# Designing a minibinder against prophage protein gp37

A tryptophan in a loop near the C-terminus stands out at this site on Mu-like prophage protein gp37, from Cohaesibacter. The starting binder is a 66-residue protein with three helices. All structures here are computed, and every verdict on binding is a prediction from a modeled interface, not a measurement.

Target sequence: MSEWTKPTGYNDVLASIVARIETSGIFMQGAKIEMAPGTLTEGWIAKASIPNSGAAFVALGKLLSVKRRSDGMQEHLLNLGIFAAAPYGGRLDQAKSLNDLVFNLTRLIEDNRFELVQAGKPSGFSGRNLFSLSLMKKGSALWALEWRQSFMMFDQDGRQLGAPVSSQLGRETEWPTSSELANVSP

Starting binder: DLFDLFQKRYSFLLTNAPEYLSKKDVAFFDSVYAYADDNGPKTKEAKRKLKKALIRLEELYKEFKR

Structure prediction before any mutation:
Amino acid sequence: MSEWTKPTGYNDVLASIVARIETSGIFMQGAKIEMAPGTLTEGWIAKASIPNSGAAFVALGKLLSVKRRSDGMQEHLLNLGIFAAAPYGGRLDQAKSLNDLVFNLTRLIEDNRFELVQAGKPSGFSGRNLFSLSLMKKGSALWALEWRQSFMMFDQDGRQLGAPVSSQLGRETEWPTSSELANVSP
Amino acid sequence: DLFDLFQKRYSFLLTNAPEYLSKKDVAFFDSVYAYADDNGPKTKEAKRKLKKALIRLEELYKEFKR
């Protein structure tokens, strides 16, 4: 039985994705799998130490929307990304290995909710090979993968955000009804 | 429809009574949510899962009300 995480912020989402990549077996032991330190720039990656086993940096690219669902919950739509890097050693085998890493990462993300409570399905996949002169000089190859995914957020007490905070006698929240129930709160 | 009722009831408990939802309950409900969302909520198997989940949600609501 998998444990499901109630994220209290966007870093919890990123951390769950990092953890899933770490446990996937896609990267060899010793790979650097981390949250990106904010906006991932070509300059930062050129200075980063990339292990021979590769690296993946998970980033929050954009908050696309926060809207209220029909069940009253706040839905946070995020643009998420993975920057996959491998040392460019001048060997064709290294280039092929990065392409396969990108394929495997794409398959990992597809249909994955990362055991995040109430997470939506990933969508809007795109990827691009990010060649640059500075990365080639450092001997690294880079791909960017991105997608969109919705998430529900929780407070420190484990309550889903979007619920009305009520100071009255607690009567604003009613059990949703169906014909099967006749909706009576005994 | 069953999926809409399930979402509303699960969200109700996640909002108002999260302490009544065990880790096992959460895993079950989110697996049902994912299945219905991925495969279509009106398929025979999705409806079967949703009905089971709604029964469990009702049990938890009764505990919350006591």
């Amino acid at each position: 039985m998998s444990e499901w995480t109630k994220p209290t912020g966007y870093n919890d989402v990123l951390a769950s994705i990092v953890a899933r990549i770490e446990t996937s077996g896609i990267f060899m032991q010793g790979a650097k799998i981390e949250m990106a330190p904010g906006t991932l720039t070509e300059g930062w990656i050129a200075k980063a130490s990339i292990p021979n086993s590769g690296a993946a940096f998970v980033a929050l690219g954009k908050l696309l929307s926060v809207k209220r669902r029909s069940d009253g919950m706040q839905e946070h739509l995020l643009n998420l990304g993975i920057f996959a890097a491998a040392p460019y050693g001048g060997r064709l085998d290294q280039a092929k290995s990065l392409n396969d890493l990108v394929f495997n990462l794409t398959r990992l993300i597809e249909d994955n909710r990362f055991e995040l409570v109430q997470a939506g399905k990933p969508s809007g996949f795109s990827g691009r090979n990010l060649f640059s002169l500075s990365l080639m000089k450092k001997g690294s190859a880079l791909w960017a993968l991105e997608w969109r995914q919705s998430f529900m957020m929780f407070d420190q007490d484990g309550r889903q955000l979007g619920a009305p905070v009520s100071s009255q006698l607690g009567r604003e929240t009613e059990w949703p009804t169906s014909s099967e129930l006749a909706n009576v709160s005994p | 429809d069953l999926f809409d009722l399930f979402q509303k009831r699960y969200s109700f408990l996640l909002t108002n009574a999260p302490e009544y939802l065990s880790k096992k309950d959460v895993a079950f409900f989110d697996s049902v949510y994912a299945y219905a969302d991925d495969n279509g909520p009106k398929t025979k198997e999705a409806k079967r899962k949703l009905k089971k989940a709604l029964i469990r949600l009702e049990e938890l609501y009764k505990e919350f009300k006591r």

Each trial mutates the parent, meaning the best binder so far, and is compared with it.

1. What does Q7L+D30N do to the starting design? The pair is predicted to be beneficial and is carried forward. In helix 1, Leu7 rests against target Arg69, which Gln7 only grazed. In helix 2, Asn30 keeps the aspartate's contact with target Trp4 and its hydrogen bond to the Gln118 backbone, but leaves Val117. A neutral amide may suit this partly nonpolar spot, though neither mutation is tested alone.

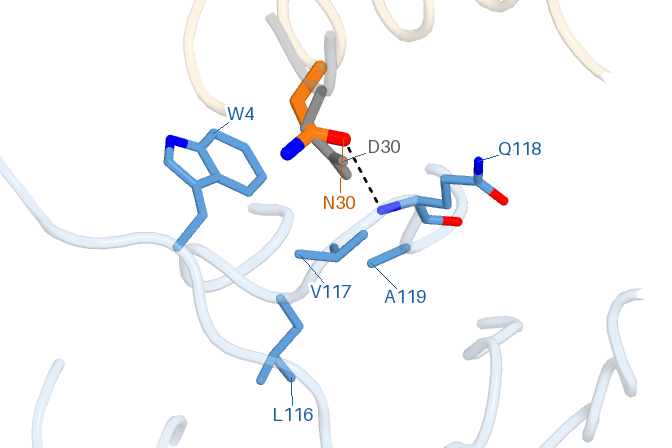
D30N beside target Trp4, Val117 and Gln118, with the old side chain gray, the new one orange and target residues blue. Dashes in these pictures mark polar contacts in a single prediction; the text follows the consensus of the predictions, so the two can differ.

2. How does the charge reversal D37R in helix 2 fare? The variant is expected to be a much weaker binder, so the parent stays. Binder Asp37 forms a salt bridge with target Arg113, whereas the variant cannot be placed reliably. Setting one arginine against another probably turns attraction into repulsion.

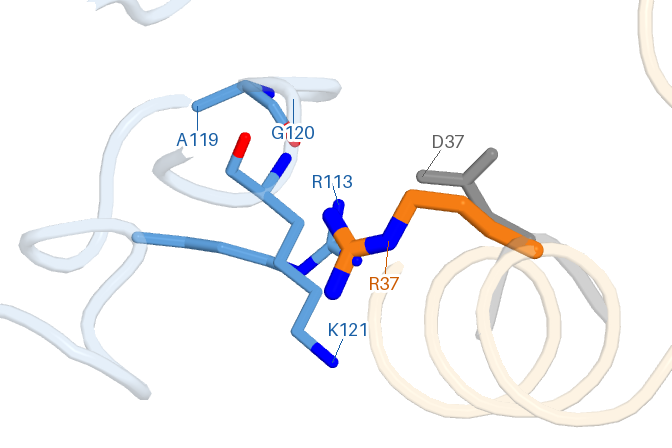
D37R, overlaid on the parent's pose, near target Arg113 and Lys121.

3. What happens with R9I in helix 1? It is predicted to be beneficial and gives the new parent. Arg9 touched target Trp175 and Pro176 and hydrogen-bonded to the proline's backbone; Ile9 keeps only Trp175. The binder shifts, bringing its Phe12 to target Leu169 and its Thr15 to target Phe154. The gain may come from this resettling as much as from the compact hydrophobic side chain itself.

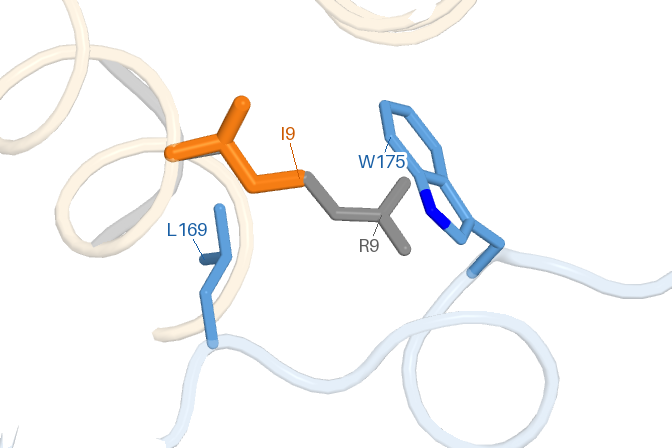
R9I near target Leu169 and Trp175, with the old binder overlaid on the new pose.

4. Does helix 1 accept a new charge in T15E? The mutation is predicted to be strongly deleterious and is dropped. Thr15 nestles among target Met73, Phe154, Arg159 and Gln160. Glu15 retains Met73 and a hydrogen bond from its backbone to Arg159, and reaches target Pro164, but loses the other packing. A long, charged side chain seems ill suited to this partly hydrophobic niche.

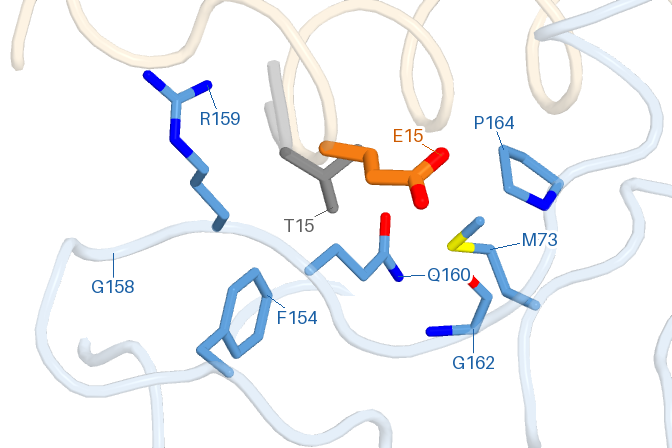
T15E among target Met73, Phe154, Arg159 and Pro164.

5. What about the uncharged T15N? This variant is also expected to be a much weaker binder, and threonine stays. Asn15 gains a hydrogen bond to the backbone of target Gln160 but gives up target Met73 and Phe154. Both replacements lose Phe154, which suggests that threonine's branched shape and methyl group matter beyond its lack of charge.

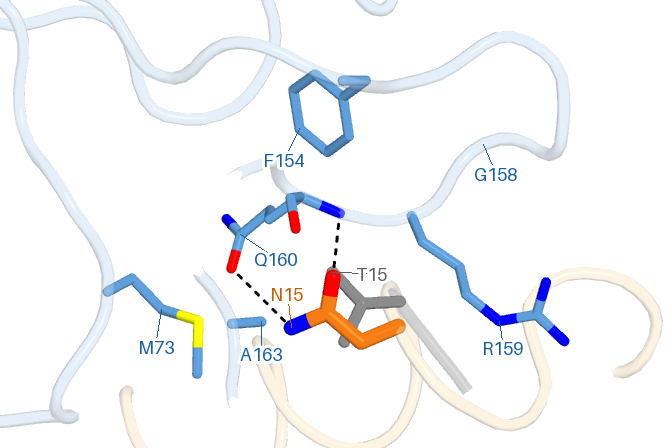
T15N among target Met73, Phe154, Gln160 and Ala163.

6. What follows from L14D+P18Y+Y33S, spanning helices 1 and 2? Predicted binding is far weaker, and the set is discarded. In the parent, Leu14 lies against target Lys6, Val117 and Phe154, Pro18 brushes target Lys6, and Tyr33 hydrogen-bonds to target Arg69 and the Gln118 backbone. The variant has no dependable placement. A charge in the hydrophobic patch or the loss of tyrosine's reach could be responsible, but the three effects cannot be separated.

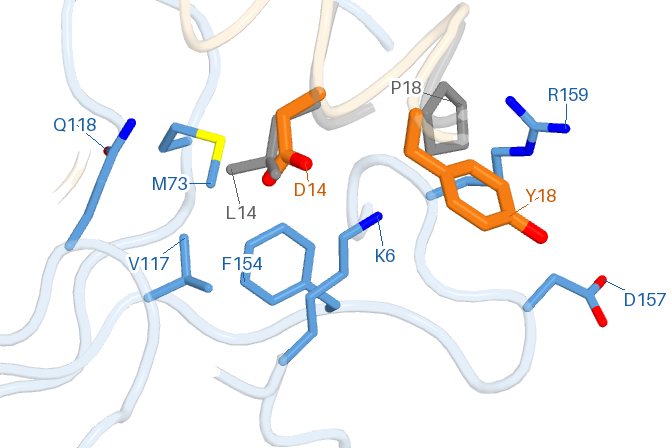
L14D+P18Y, overlaid on the parent's pose, near target Lys6, Val117 and Phe154.

7. How does Y10M+L14A+L54I compare with the parent? It is predicted to be highly deleterious and is not kept. The parent's Tyr10 touches target Gln118, its Leu14 covers target Val117 and Phe154, and its Leu54, in helix 3, meets target Pro176. How the variant would sit is uncertain. A second setback involving Leu14 hints that its bulk matters, although other mutations accompany it both times.

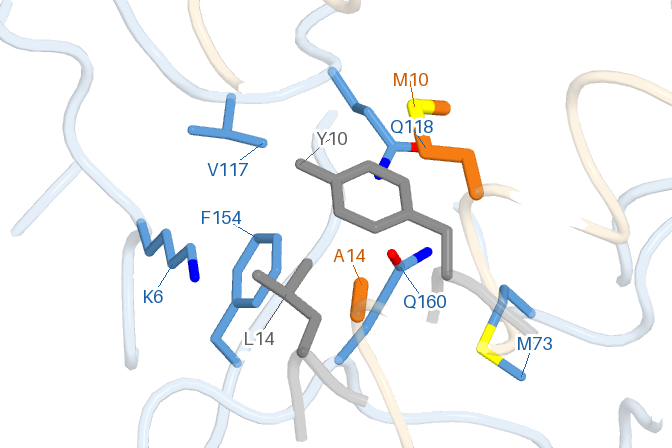
Y10M+L14A near target Val117, Gln118 and Phe154.

8. What is the effect of L7E+K23H+N30M? A much weaker binder is expected, so the parent stands. Glu7 replaces leucine's packing on target Arg69 with a salt bridge, while His23 in helix 2 still touches target Glu3 but loses lysine's salt bridge. Met30 contacts target Trp4, Val117 and Gln118 without asparagine's hydrogen bond to the Gln118 backbone. The lost polar links may together outweigh the new one.

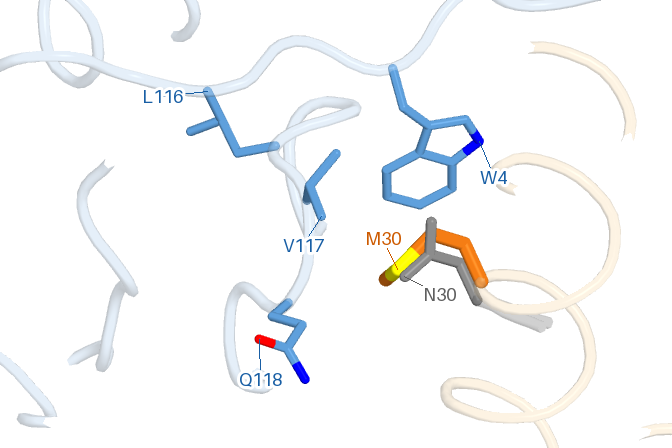
N30M beside target Trp4, Val117 and Gln118.

9. Where does S11N+D37Y+E58R, one mutation per helix, lead? The combination is predicted to be severely deleterious and is left behind. In the parent, Ser11 hydrogen-bonds to target Asp71 and Gln118, Asp37 pairs with target Arg113, and Glu58 leans on target Trp175. No trustworthy arrangement emerges for the variant. Removing the acid at position 37 is one plausible cause, in line with trial 2.

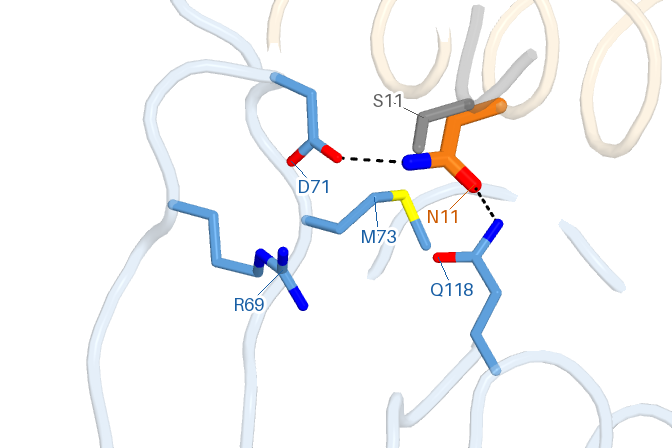
S11N near target Asp71, Met73 and Gln118.

10. Does L5F+N16H in helix 1 change anything? It is predicted to be neutral, and the parent is retained. Phe5 keeps leucine's contact with target Pro176 and adds target Val184. The backbone of His16 hydrogen-bonds to target Arg159, which Asn16 hardly reached. These additions bring no clear benefit, perhaps because contacts are lost elsewhere.

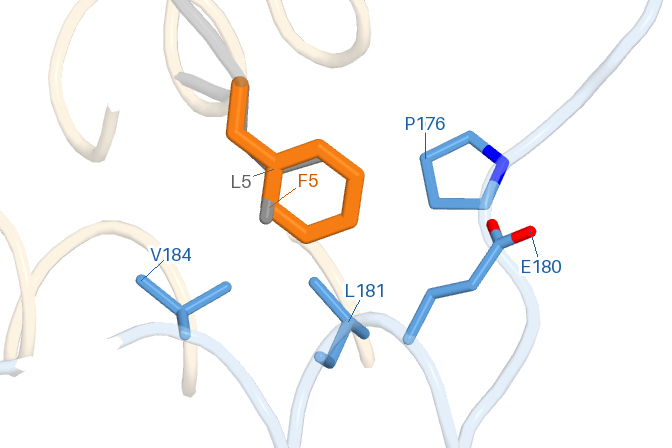
L5F near target Pro176 and Val184, with the old binder overlaid on the new pose.

11. What comes of L5A+P18W+Y61M? The variant is expected to be a stronger binder and becomes the parent. In helix 1, Trp18 spreads over target Thr5, Lys6 and Val117, where proline only skimmed Lys6, and Ala5 gives up target Pro176. In helix 3, Met61 keeps tyrosine's contact with target Trp175 and trades target Leu169 for Leu181. The broad indole plausibly covers unused surface, but the binder also shifts, and the credit belongs to the whole set.

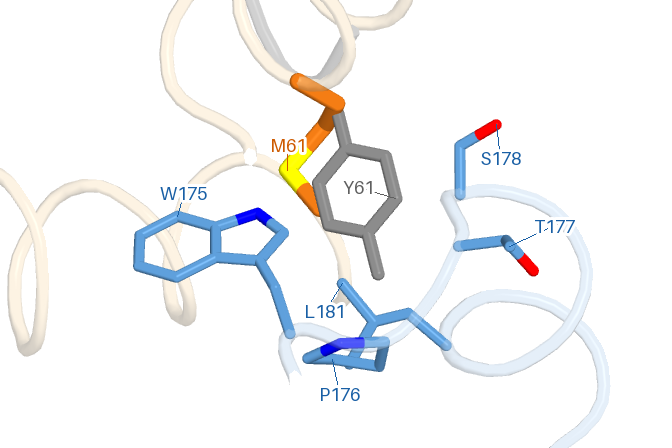
Y61M near target Trp175 and Leu181, with the old binder overlaid on the new pose.

12. How does the larger ring of Y33W suit helix 2? It is predicted to be strongly deleterious, so tyrosine remains. Trp33 still lies against target Gln118 and finds a hydrogen bond to the target's Ala119 backbone, but loses tyrosine's bonds to target Arg69 and the Gln118 backbone. The position appears to need the phenol's hydroxyl and geometry, which an indole cannot reproduce.

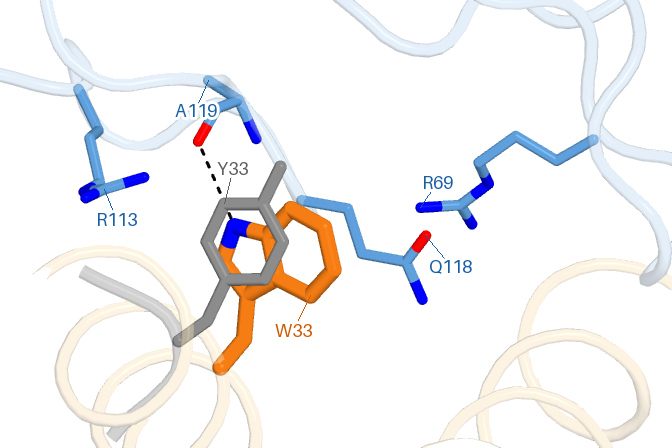
Y33W among target Arg69, Gln118 and Ala119.

13. What does F64I do at the end of helix 3? Predicted binding is about the same, and the parent is unchanged. Phenylalanine and isoleucine both touch target Trp175, suggesting that this contact does not require an aromatic ring.

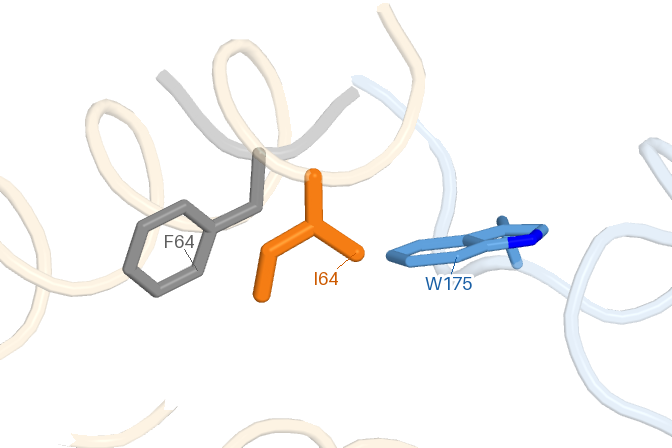
F64I beside target Trp175.

14. How does helix 2 respond to N30Y? The result is expected to be a far weaker binder and is set aside. Asn30 fits against target Trp4 and Val117 while bonding to the Gln118 backbone; with tyrosine, the model finds no convincing fit. The ring is probably too bulky to preserve that bond, which Met30 also lacked in trial 8.

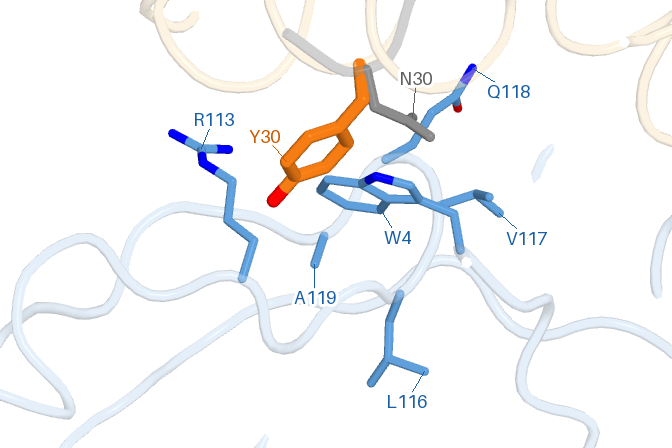
N30Y, overlaid on the parent's pose, near target Trp4, Val117 and Gln118.

15. What does S11N do on its own? It is predicted to be highly deleterious, and serine stays in helix 1. Ser11 hydrogen-bonds to both Asp71 and Gln118 of the target. Asn11 still touches target Asp71 and Met73 but bonds only to the Asp71 backbone. A small hydroxyl seems better able to bridge the two target loops, so this mutation may also have contributed in trial 9.

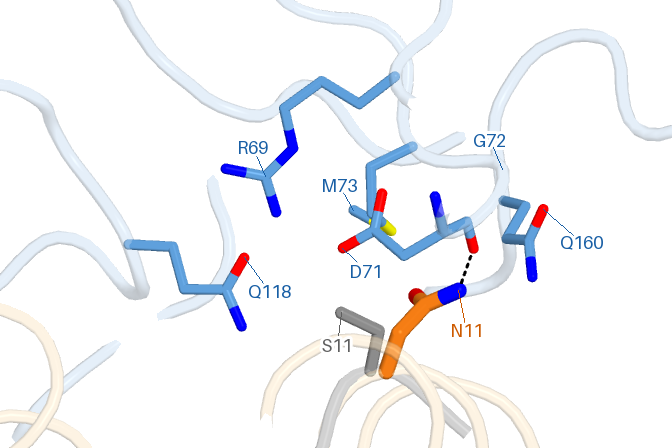
S11N among target Asp71, Met73 and Gln118.

The best design is the one from trial 11, carrying L5A+Q7L+R9I+P18W+D30N+Y61M. It is expected to be a much stronger binder than the start, and its interface is modeled with confidence.

Final binder: DLFDAFLKIYSFLLTNAWEYLSKKDVAFFNSVYAYADDNGPKTKEAKRKLKKALIRLEELMKEFKR

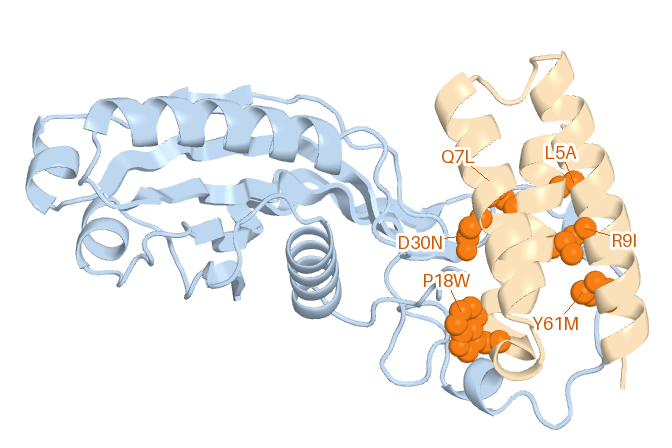
The final complex, with the target pale blue, the binder pale orange and side chains that differ from the start as orange spheres.

What does this target want from a binder? The predictions favor precise hydrogen bonding around target Gln118, supplied by a small hydroxyl at binder position 11, an amide at 30 and a tyrosine at 33. They also favor an acid at binder position 37, facing target Arg113, and a threonine at 15. Binder Leu14 near target Val117 and binder Lys23 opposite target Glu3 look worth keeping, though that evidence comes from combined mutations.

Around this core, the models favor nonpolar side chains: binder Ile9, Phe12 and Met61 along the target's stretch from Trp175 to Leu181 and, less certainly, binder Leu7 and Trp18. Binder position 64 accepts either phenylalanine or isoleucine. The predictions argue against a positive charge facing target Arg113, larger side chains at binder positions 11, 15, 30 and 33, and probably a small or charged residue at 14.